# Designing a minibinder against a four helix bundle protein

The target is a four helix bundle protein from the Parcubacteria group; the sequence shown may be one domain of it.

Target sequence: MVETKRKILNFTDLIAYKSSHSLVLKVYEFSKKFPADERFALTNQIRRAAISITSNIAEGFSRQTSNDKSHFYCMAKGSLTELESQLLISKDLGYLNITDHSSLGDLLKDTARLISGLIRSANNR

Starting minibinder: LLKKFDFSGDEEEIWENFEKFVKENYPEIYEDNEDLFDFAEYFDTAEDKKFYAKQLYKQLFEQ

Backbone model:
């Protein structure tokens, strides 16, 4: 009998991907308020770092070997740390208020823990 | 109870109790998402398993 079929079929099924996707959307939402003179500097860098998280998760999901999967998931975690640094800079420059920085920081921490689960899953055959 | 899971219990037992709660009260959701429940094995500590349970609960029941 049986059945089940609701397997993890796409990277969009991963909780780590869903969390990182939400983080990207919030980064875009909050960075809209950044000064126009940051458009090609901090704003661009933050959005690139955020998108790199989701891109690297999707790429790691599609790879076949443990080493390839782990490599891309580790790159996602690295991009998340880069974003964390850039959000701190954004707060200290006054572009991001304390409440919004704290909210993004909580989502960052959750996403990092979920990506660590992906790294461990890649190391298990 | 229709039916929320109480995350305030003993942290060492939260994952087992959460999995049992979903199996018993929402078996179709459990069966449809077995691989997401199995994924908990990659969270080593009770604290990390509790964290994962909360994330999974949110995905299954709050969004």
């Amino acid at each position: 009998m049986v059945e089940t079929k609701r397997k993890i079929l796409n990277f969009t099924d991963l909780i780590a991907y869903k969390s990182s996707h939400s983080l990207v959307l919030k980064v875009y939402e909050f960075s809209k308020k950044f000064p126009a003179d940051e458009r090609f500097a901090l704003t661009n860098q933050i959005r690139r770092a955020a998108i790199s998280i989701t891109s690297n998760i999707a790429e790691g999901f599609s790879r076949q070997t443990s080493n390839d999967k782990s490599h891309f998931y580790c790159m996602a975690k690295g991009s998340l740390t880069e974003l964390e640094s850039q959000l701190l800079i954004s707060k200290d420059l006054g572009y991001l208020n304390i409440t919004d920085h704290s909210s993004l920081g909580d989502l960052l921490k959750d996403t990092a823990r979920l990506i660590s689960g992906l790294i461990r899953s890649a190391n298990n055959r | 109870l229709l039916k929320k899971f109480d995350f305030s219990g003993d942290e060492e037992e939260i994952w087992e109790n959460f999995e049992k709660f979903v199996k018993e009260n929402y078996p179709e959701i459990y069966e449809d998402n077995e691989d997401l429940f199995d994924f908990a094995e990659y969270f080593d500590t009770a604290e990390d398993k509790k964290f994962y349970a909360k994330q999974l609960y949110k995905q299954l029941f709050e969004q």

Nothing here has been measured in a lab: the structures are computed, and each effect is called from how a structure prediction model scores the interface.

## Helices 2 and 3 against Ile8 and Ile15

What happens when D35Q and Y52S are made together? In the starting design, binder Asp35, on helix 2, lies against target Arg6, Lys7 and Ile8, and its side chain hydrogen-bonds to the backbone of Ile8. Binder Tyr52, on helix 3, covers target Ile15 and Leu114.

Prediction: the pair is predicted to be severely damaging, and the starting design remains the best design so far. The model no longer settles on a placement for the binder, so there are no new contacts to read. A likely reason is that one mutation removes a negative charge beside basic residues while the other removes a large aromatic ring; their shares can't be separated.

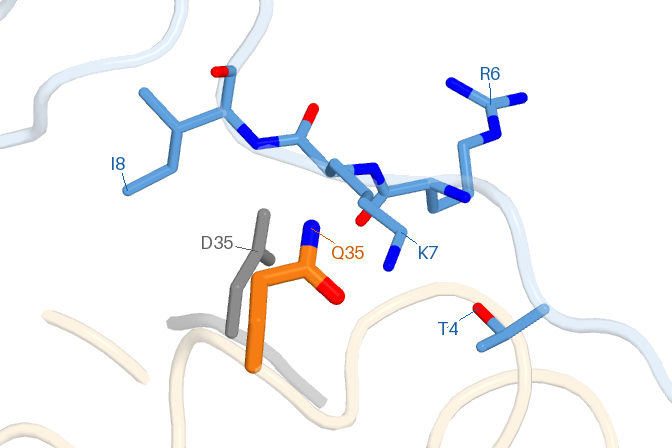
Close-up of D35Q, with the variant laid onto the earlier design's pose, the old side chain in gray, the new one in orange and target residues Thr4, Arg6, Lys7 and Ile8 in blue. The close-ups each come from a single predicted structure, whose polar contacts are dashed; the text follows the consensus of the predictions, so the two can differ.

Can helix 3 accept Q55F alongside L56D? Binder Gln55 hydrogen-bonds to target Asp110 and rests on Leu114, while its neighbor Leu56 sits against target Ile15.

Prediction: binding is predicted to diminish greatly, so neither mutation is kept. Again the binder has no reliable modelled position. L56D puts a charge where a greasy side chain met Ile15, which probably hurts, but the effect of Phe55 is hidden behind it.

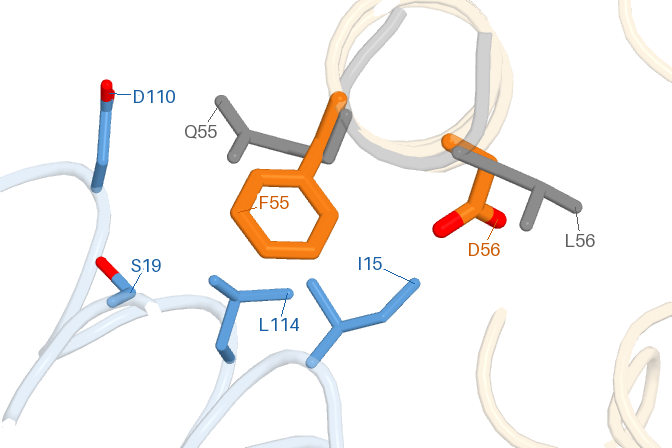
Close-up of Q55F and L56D, with the variant laid onto the earlier design's pose, near target Ile15, Ser19, Asp110 and Leu114.

How does helix 2 respond to L36K plus F39Y? Binder Leu36 touches target Ile8. Binder Phe39 is buried against target Gly117, Leu118 and Ser121.

Prediction: this variant is expected to be a much weaker binder, and the starting design stays in place. The model loses its confident placement. Lysine brings a positive charge to a nonpolar contact, close to the target's own Lys7, which may explain part of the fall; the added hydroxyl of Tyr39 may contribute too.

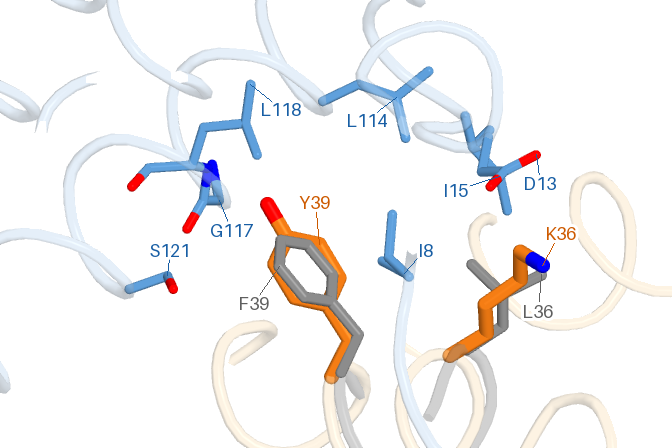
Close-up of L36K and F39Y, near target Ile8, Ile15, Leu114, Gly117, Leu118 and Ser121.

Would two greasier or larger side chains help, as in E34I with L56F? Binder Glu34, on helix 2, only grazes target Thr4, and binder Leu56 on helix 3 meets target Ile15.

Prediction: the modelled interface deteriorates sharply, and the variant is set aside. No dependable pose remains. Phenylalanine is still nonpolar but bulkier than leucine, so a lack of room at position 56 is one possible reason. The paired mutation leaves that unproven.

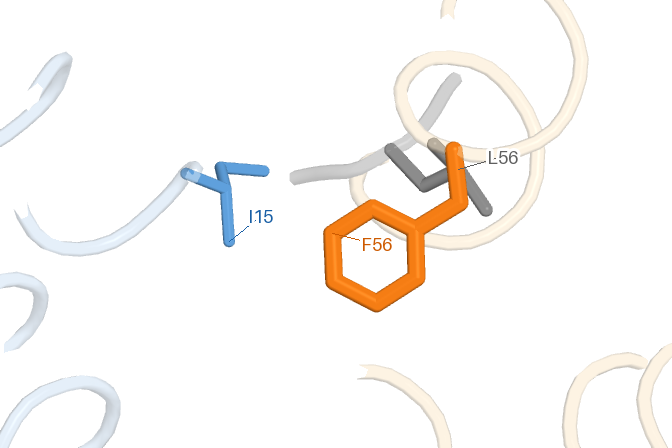
Close-up of L56F beside target Ile15.

## From Arg113 to the backbone of Ile8

What does a larger aromatic ring do at position 51, with F51W as the only mutation? Binder Phe51, on helix 3, lies against target Asp110, Arg113 and Leu114.

Prediction: F51W is predicted to be damaging, though less drastically than the variants above, and Phe51 stays. Trp51 reaches the same three target residues. Elsewhere, however, binder Phe43 loses Leu114 and Gly117, and Gln55 loses Leu114. The extra bulk probably pushes neighboring contacts out of place.

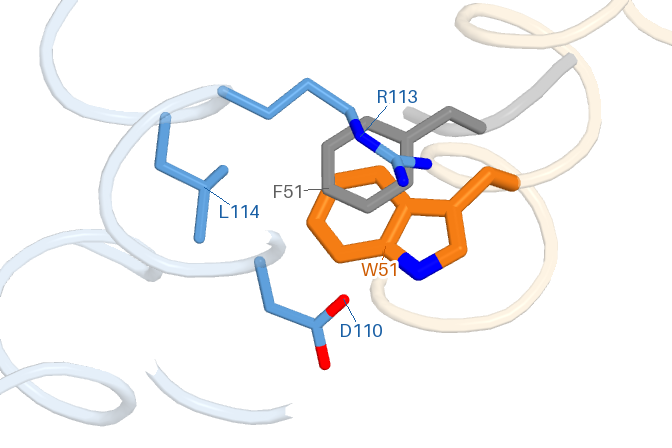
Close-up of F51W near target Asp110, Arg113 and Leu114.

Can helix 2 do without both an acid and a ring, as in D35S with Y42K? Binder Asp35 holds the stretch Arg6 to Ile8 as described, and binder Tyr42 spreads over target Gly117, Arg120, Ser121 and Asn124, with its backbone hydrogen-bonded to Arg120.

Prediction: predicted affinity falls steeply, and the best design so far is unchanged. The model offers no trustworthy arrangement. Both mutations make the binder less negative near basic target residues, and Lys42 would face Arg120 with a like charge, a plausible source of trouble.

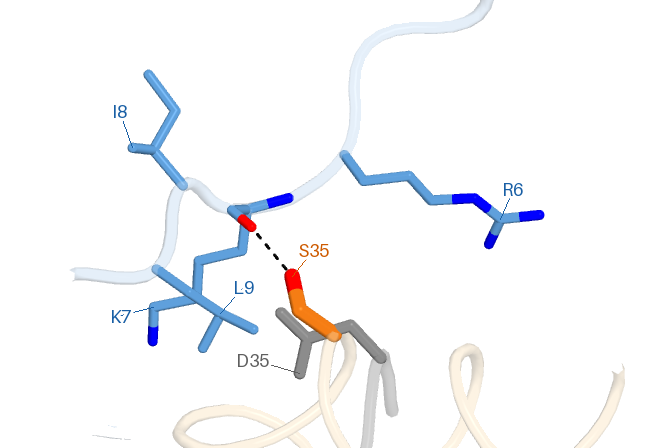
Close-up of D35S near target Arg6, Lys7, Ile8 and Leu9.

What if E31Q is combined with L56N? Binder Glu31, on helix 2, has no lasting contact with the target, whereas binder Leu56 sits on target Ile15.

Prediction: the variant is predicted to be severely damaging and is not carried forward. The pose is lost once more. Since Glu31 does little at the interface, suspicion falls on the polar Asn56, which replaces a nonpolar partner for Ile15, although the pairing prevents a firm assignment.

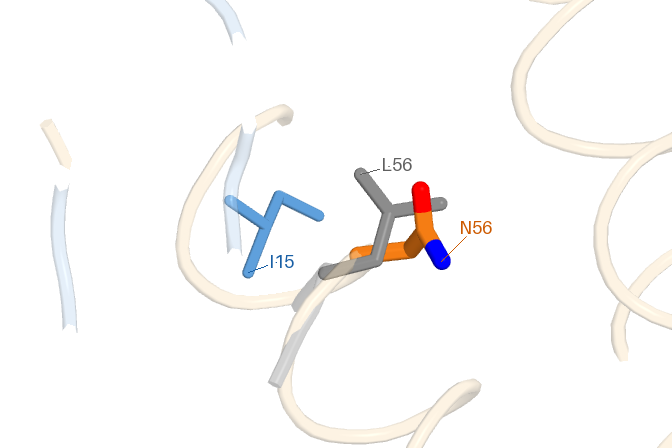
Close-up of L56N beside target Ile15.

Is a gentler pair, D35N and F39Y, easier to absorb? Binder Asp35 contacts target Arg6, Lys7 and Ile8, and binder Phe39 fills the site formed by Gly117, Leu118 and Ser121.

Prediction: it is expected to be a weaker binder, and both original residues stay. Asn35 keeps only Ile8, without the hydrogen bond to its backbone. Tyr39 leaves its former partners for target Leu14, and Tyr42 and Phe43 each lose a contact. Losing the charge at 35 and adding a polar group at 39 both fit this result.

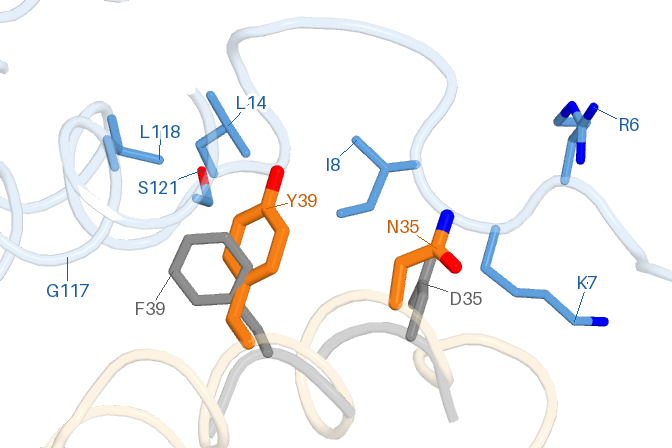
Close-up of D35N and F39Y near target Arg6, Lys7, Ile8, Leu14, Gly117, Leu118 and Ser121.

## Around Arg113, Arg120 and Ile8

And a flexible, unbranched side chain at position 51, F51M alone? Binder Phe51 touches target Asp110, Arg113 and Leu114.

Prediction: F51M is predicted to be advantageous, and it is carried forward in the new best design so far. Met51 keeps all three partners. The backbone of binder Glu47 gains a hydrogen bond to Arg113, while Leu56 gives up Ile15. Methionine is nonpolar and slimmer than an aromatic ring, so it may simply fit more easily here.

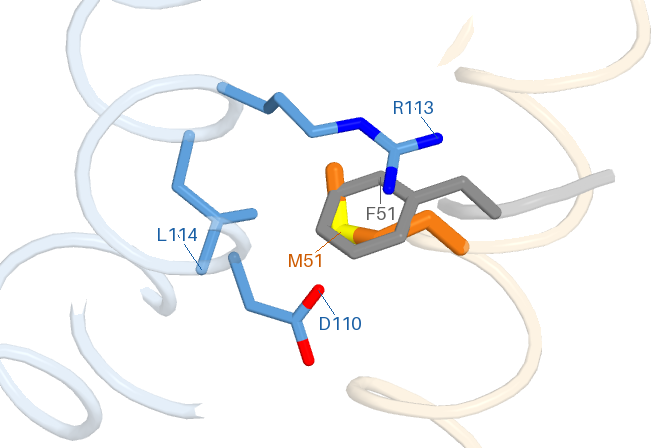
Close-up of F51M near target Asp110, Arg113 and Leu114.

With Met51 in place, what do Y42M and E47D do? Binder Tyr42 covers target Gly117, Arg120 and Ser121. Binder Glu47, at helix 3, forms a salt bridge with target Arg113 as well as a backbone hydrogen bond to it.

Prediction: the pair is predicted to be tolerated, with almost no net change, so it is not adopted. Met42 meets the same three residues, and Asp47 retains both interactions. The likely reason is that each swap conserves what matters: a sizeable nonpolar side chain at 42 and a negative charge at 47.

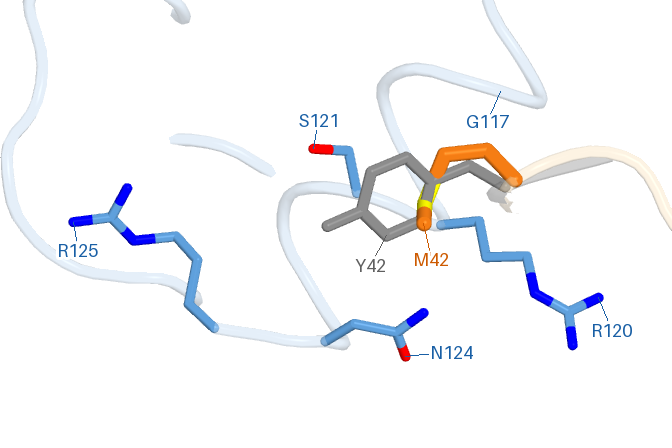
Close-up of Y42M near target Gly117, Arg120, Ser121, Asn124 and Arg125.

Does an aromatic ring suit position 36, in L36F alone? Binder Leu36, on helix 2, now lies against target Lys7 and Ile8.

Prediction: predicted affinity stays about level, and Leu36 is retained. Phe36 adds Ile15 to its contacts, and Leu56 regains Ile15, but Gln59 loses both Ile15 and Lys18, and Glu47 loses its backbone hydrogen bond. The larger ring reaches farther, yet gains and losses seem to cancel.

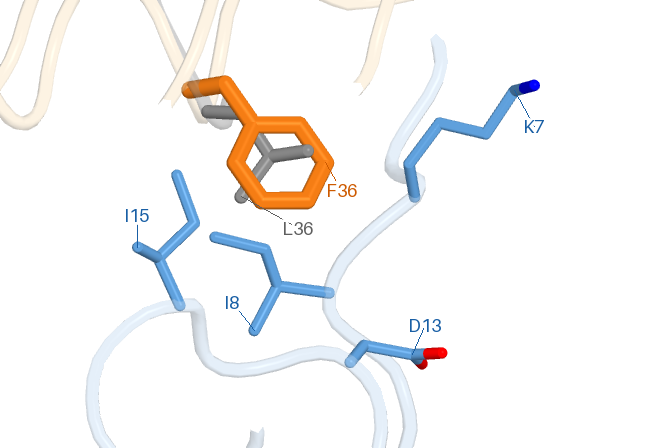
Close-up of L36F near target Lys7, Ile8, Asp13 and Ile15.

## The Phe39 site and the loop beside Arg120

What follows from F39V with D44N? Binder Phe39 sits among target Gly117, Leu118 and Ser121. Binder Asp44, in the loop between helices 2 and 3, forms a salt bridge with target Arg120.

Prediction: binding is predicted to diminish greatly, and neither mutation is kept. The model finds no settled pose. Valine is much smaller than phenylalanine, and asparagine has no charge to offer Arg120; either loss, or both, could be responsible.

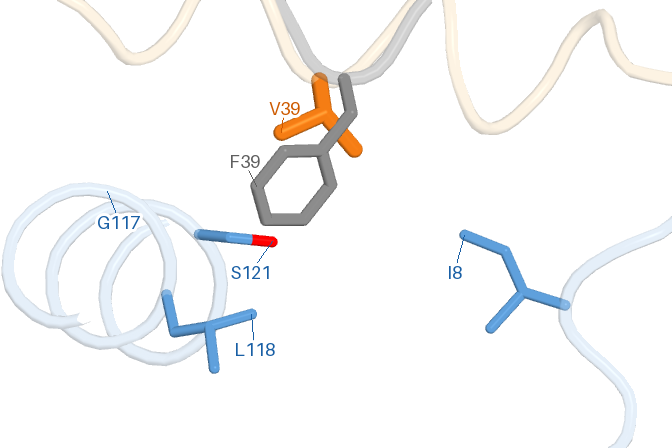
Close-up of F39V near target Ile8, Gly117, Leu118 and Ser121.

Can the loop keep its charge on a longer side chain, in D44E with E34A? Binder Asp44 pairs with target Arg120, and binder Glu34 leans on target Thr4.

Prediction: the modelled interface is essentially unchanged, and the best design so far stands. Glu44 still lies against Arg120, though the salt bridge is no longer seen. Ala34 has only a faint contact with Lys5, and Tyr42 gains Asn124. Keeping a negative charge near Arg120 may be enough here, and Glu34 appears to matter little.

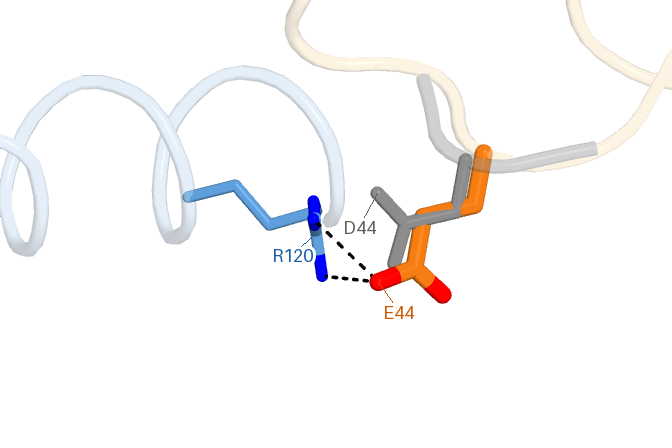
Close-up of D44E beside target Arg120.

How does a smaller, more polar ring fare at position 39, with E31D and F39H? Binder Phe39 contacts target Gly117, Leu118 and Ser121, while binder Glu31 has a marginal contact with target Lys5.

Prediction: this variant is expected to be a far weaker binder and is dropped. Asp31 is as marginal as Glu31 was. His39 makes only slight contact with Ile8, Leu118 and Ser121, and Tyr42's gain of Asn124 doesn't compensate. A polar ring is probably a poor substitute for phenylalanine in this site.

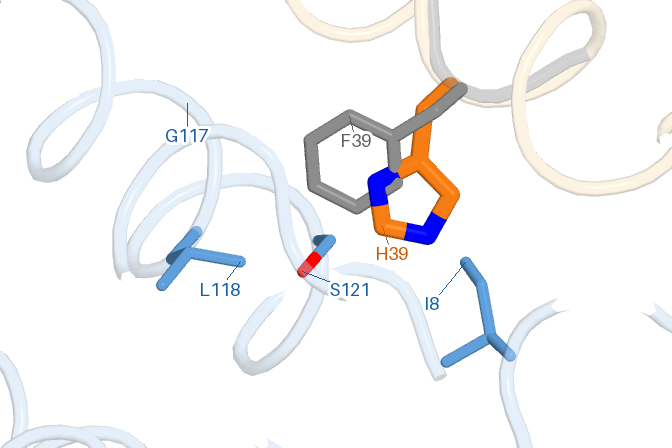
Close-up of F39H near target Ile8, Gly117, Leu118 and Ser121.

## Ile8, Ile15 and Lys18

What does a hydroxyl-bearing ring do at position 36, when L36Y comes with Q59D? Binder Leu36 touches target Lys7 and Ile8. Binder Gln59, near the end of helix 3, lies against target Ile15 and Lys18.

Prediction: the pair is predicted to boost binding, and both mutations are carried forward. Tyr36 extends to Asp13 and Ile15, and its side chain hydrogen-bonds to the backbone of Asp13. Asp59 keeps its partners and adds a salt bridge with Lys18. New polar interactions at both sites plausibly help, though their shares are unknown.

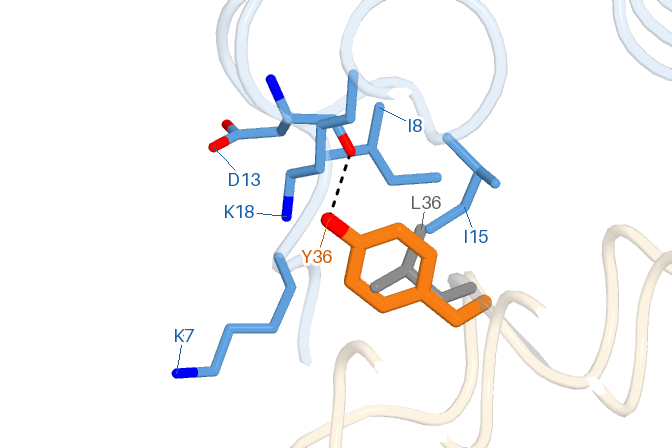
Close-up of L36Y near target Lys7, Ile8, Asp13, Ile15 and Lys18.

Is the charge alone enough at position 35, in D35E with F39V? The side chain of binder Asp35 now hydrogen-bonds to the backbone of both Lys7 and Ile8, and binder Phe39 keeps its site at Gly117, Leu118 and Ser121.

Prediction: predicted affinity falls heavily, and both original residues remain. No reliable pose is left to inspect. Glutamate keeps the charge but is longer, and valine leaves less nonpolar surface; the trial can't say which counts more.

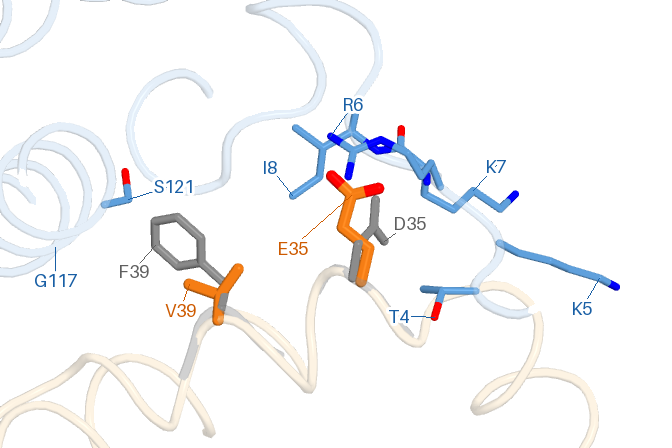
Close-up of D35E and F39V, with the variant laid onto the earlier design's pose, near target Arg6, Lys7, Ile8, Gly117 and Ser121.

What if position 55 becomes nonpolar, in Q55L with E34K? Binder Gln55 lies against target Ile15 and Leu114 and hydrogen-bonds to Asp110. Binder Glu34 makes light contact with target Thr4 and Lys5.

Prediction: the modelled interface improves, and both mutations join the best design so far. Leu55 keeps Ile15 and Leu114 but gives up the hydrogen bond, while Lys34 has no steady partner. Leucine's match with two nonpolar neighbors is a reasonable explanation, although Lys34 could also contribute.

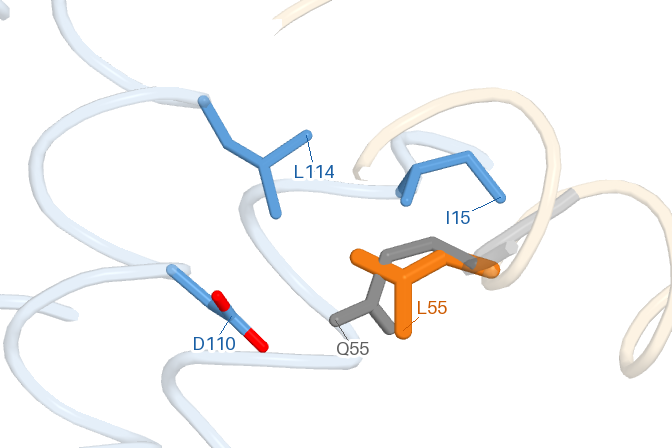
Close-up of Q55L near target Ile15, Asp110 and Leu114.

## Positions 42, 43 and 51 along the target's last helix

Can Y42Q be combined with M51F, which restores the original residue at 51? Binder Tyr42 covers target Gly117, Arg120, Ser121 and Asn124, and binder Met51 holds Asp110, Arg113 and Leu114.

Prediction: the pair is predicted to be severely damaging and is rejected. Gln42 actually gains side-chain hydrogen bonds to Asn124 and the backbone of Ser121, and Phe51 keeps Met51's partners. But Phe43 loses Leu114, and Glu47 and Asp48 lose packing against Arg113. These contacts don't fully explain so large a drop.

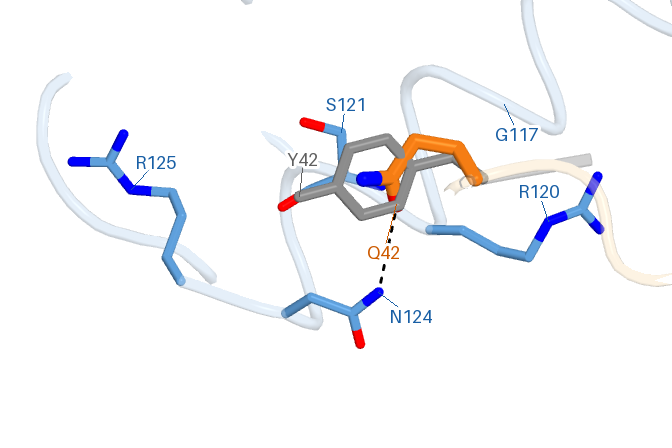
Close-up of Y42Q near target Gly117, Arg120, Ser121, Asn124 and Arg125.

Does a hydroxyl help at position 43, in F43Y with K34R? Binder Phe43, in the loop, lies against target Leu114 and Gly117, and binder Lys34 has no steady contact.

Prediction: it is expected to be a weaker binder, so Phe43 and Lys34 stay. The side chain of Tyr43 adds a hydrogen bond to the backbone of Leu114 and keeps both earlier partners, but Tyr52 loses Leu114. Placing a polar group in a largely nonpolar spot may cost more than the new bond returns.

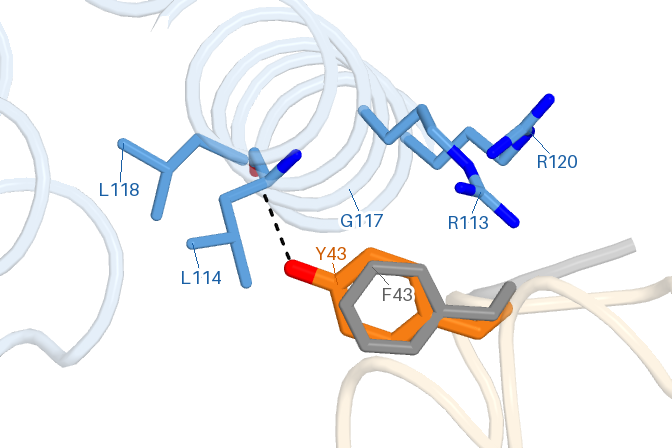
Close-up of F43Y near target Arg113, Leu114, Gly117, Leu118 and Arg120.

## The whole interface

The overall best design carries F51M, L36Y, Q59D, E34K and Q55L, and is predicted to bind far more strongly than the starting design.

Best design: LLKKFDFSGDEEEIWENFEKFVKENYPEIYEDNKDYFDFAEYFDTAEDKKMYAKLLYKDLFEQ

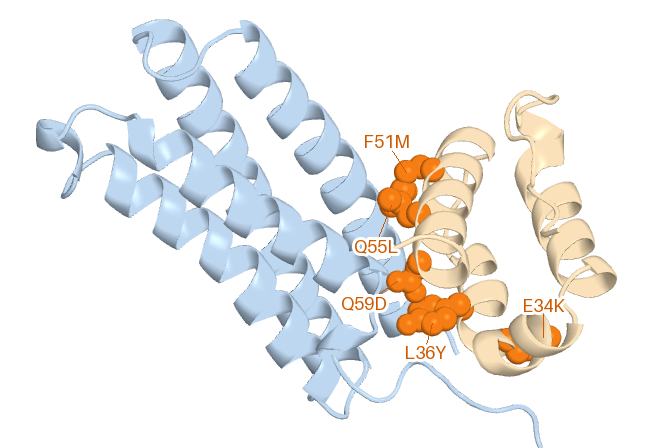
The whole final complex, with the target in pale blue, the binder in pale orange and the side chains that differ from the start as orange spheres.

## What this target wants from a binder

The predictions favor a nonpolar core edged with acids. Phe39 is central: tyrosine, valine and histidine all accompany losses there, though always beside another mutation. Phe43 also seems best left without a hydroxyl. At 51, single mutations favor methionine over phenylalanine and disfavor tryptophan. Leucine at 55 looks suitable beside Ile15 and Leu114, and Tyr52 covers the same pair.

At 36, a nonpolar or aromatic side chain is favored, with tyrosine promising because it can also reach the backbone of Asp13. Position 42 appears to accept methionine as well as tyrosine, while lysine and glutamine appear only in failing pairs. Leu56 is best kept: aspartate, asparagine and phenylalanine all coincide with large losses. Yet it has no listed target contact in the final design, so it may matter partly to the binder's own packing.

Around this core, acids suit the target's basic residues: Asp44 for Arg120, Glu47 and Asp48 for Arg113, and Asp59 for Lys18. Asp35 seems particularly exacting, since glutamine, serine, asparagine and even glutamate appear only in weakened variants, again never alone. Position 34, by contrast, looks permissive.

What the predictions advise against is polar or undersized side chains at 39, extra bulk at 51, and positive charge facing Arg120 or Lys7. A new hydrogen bond is no guarantee of a better predicted interface if neighboring contacts are lost.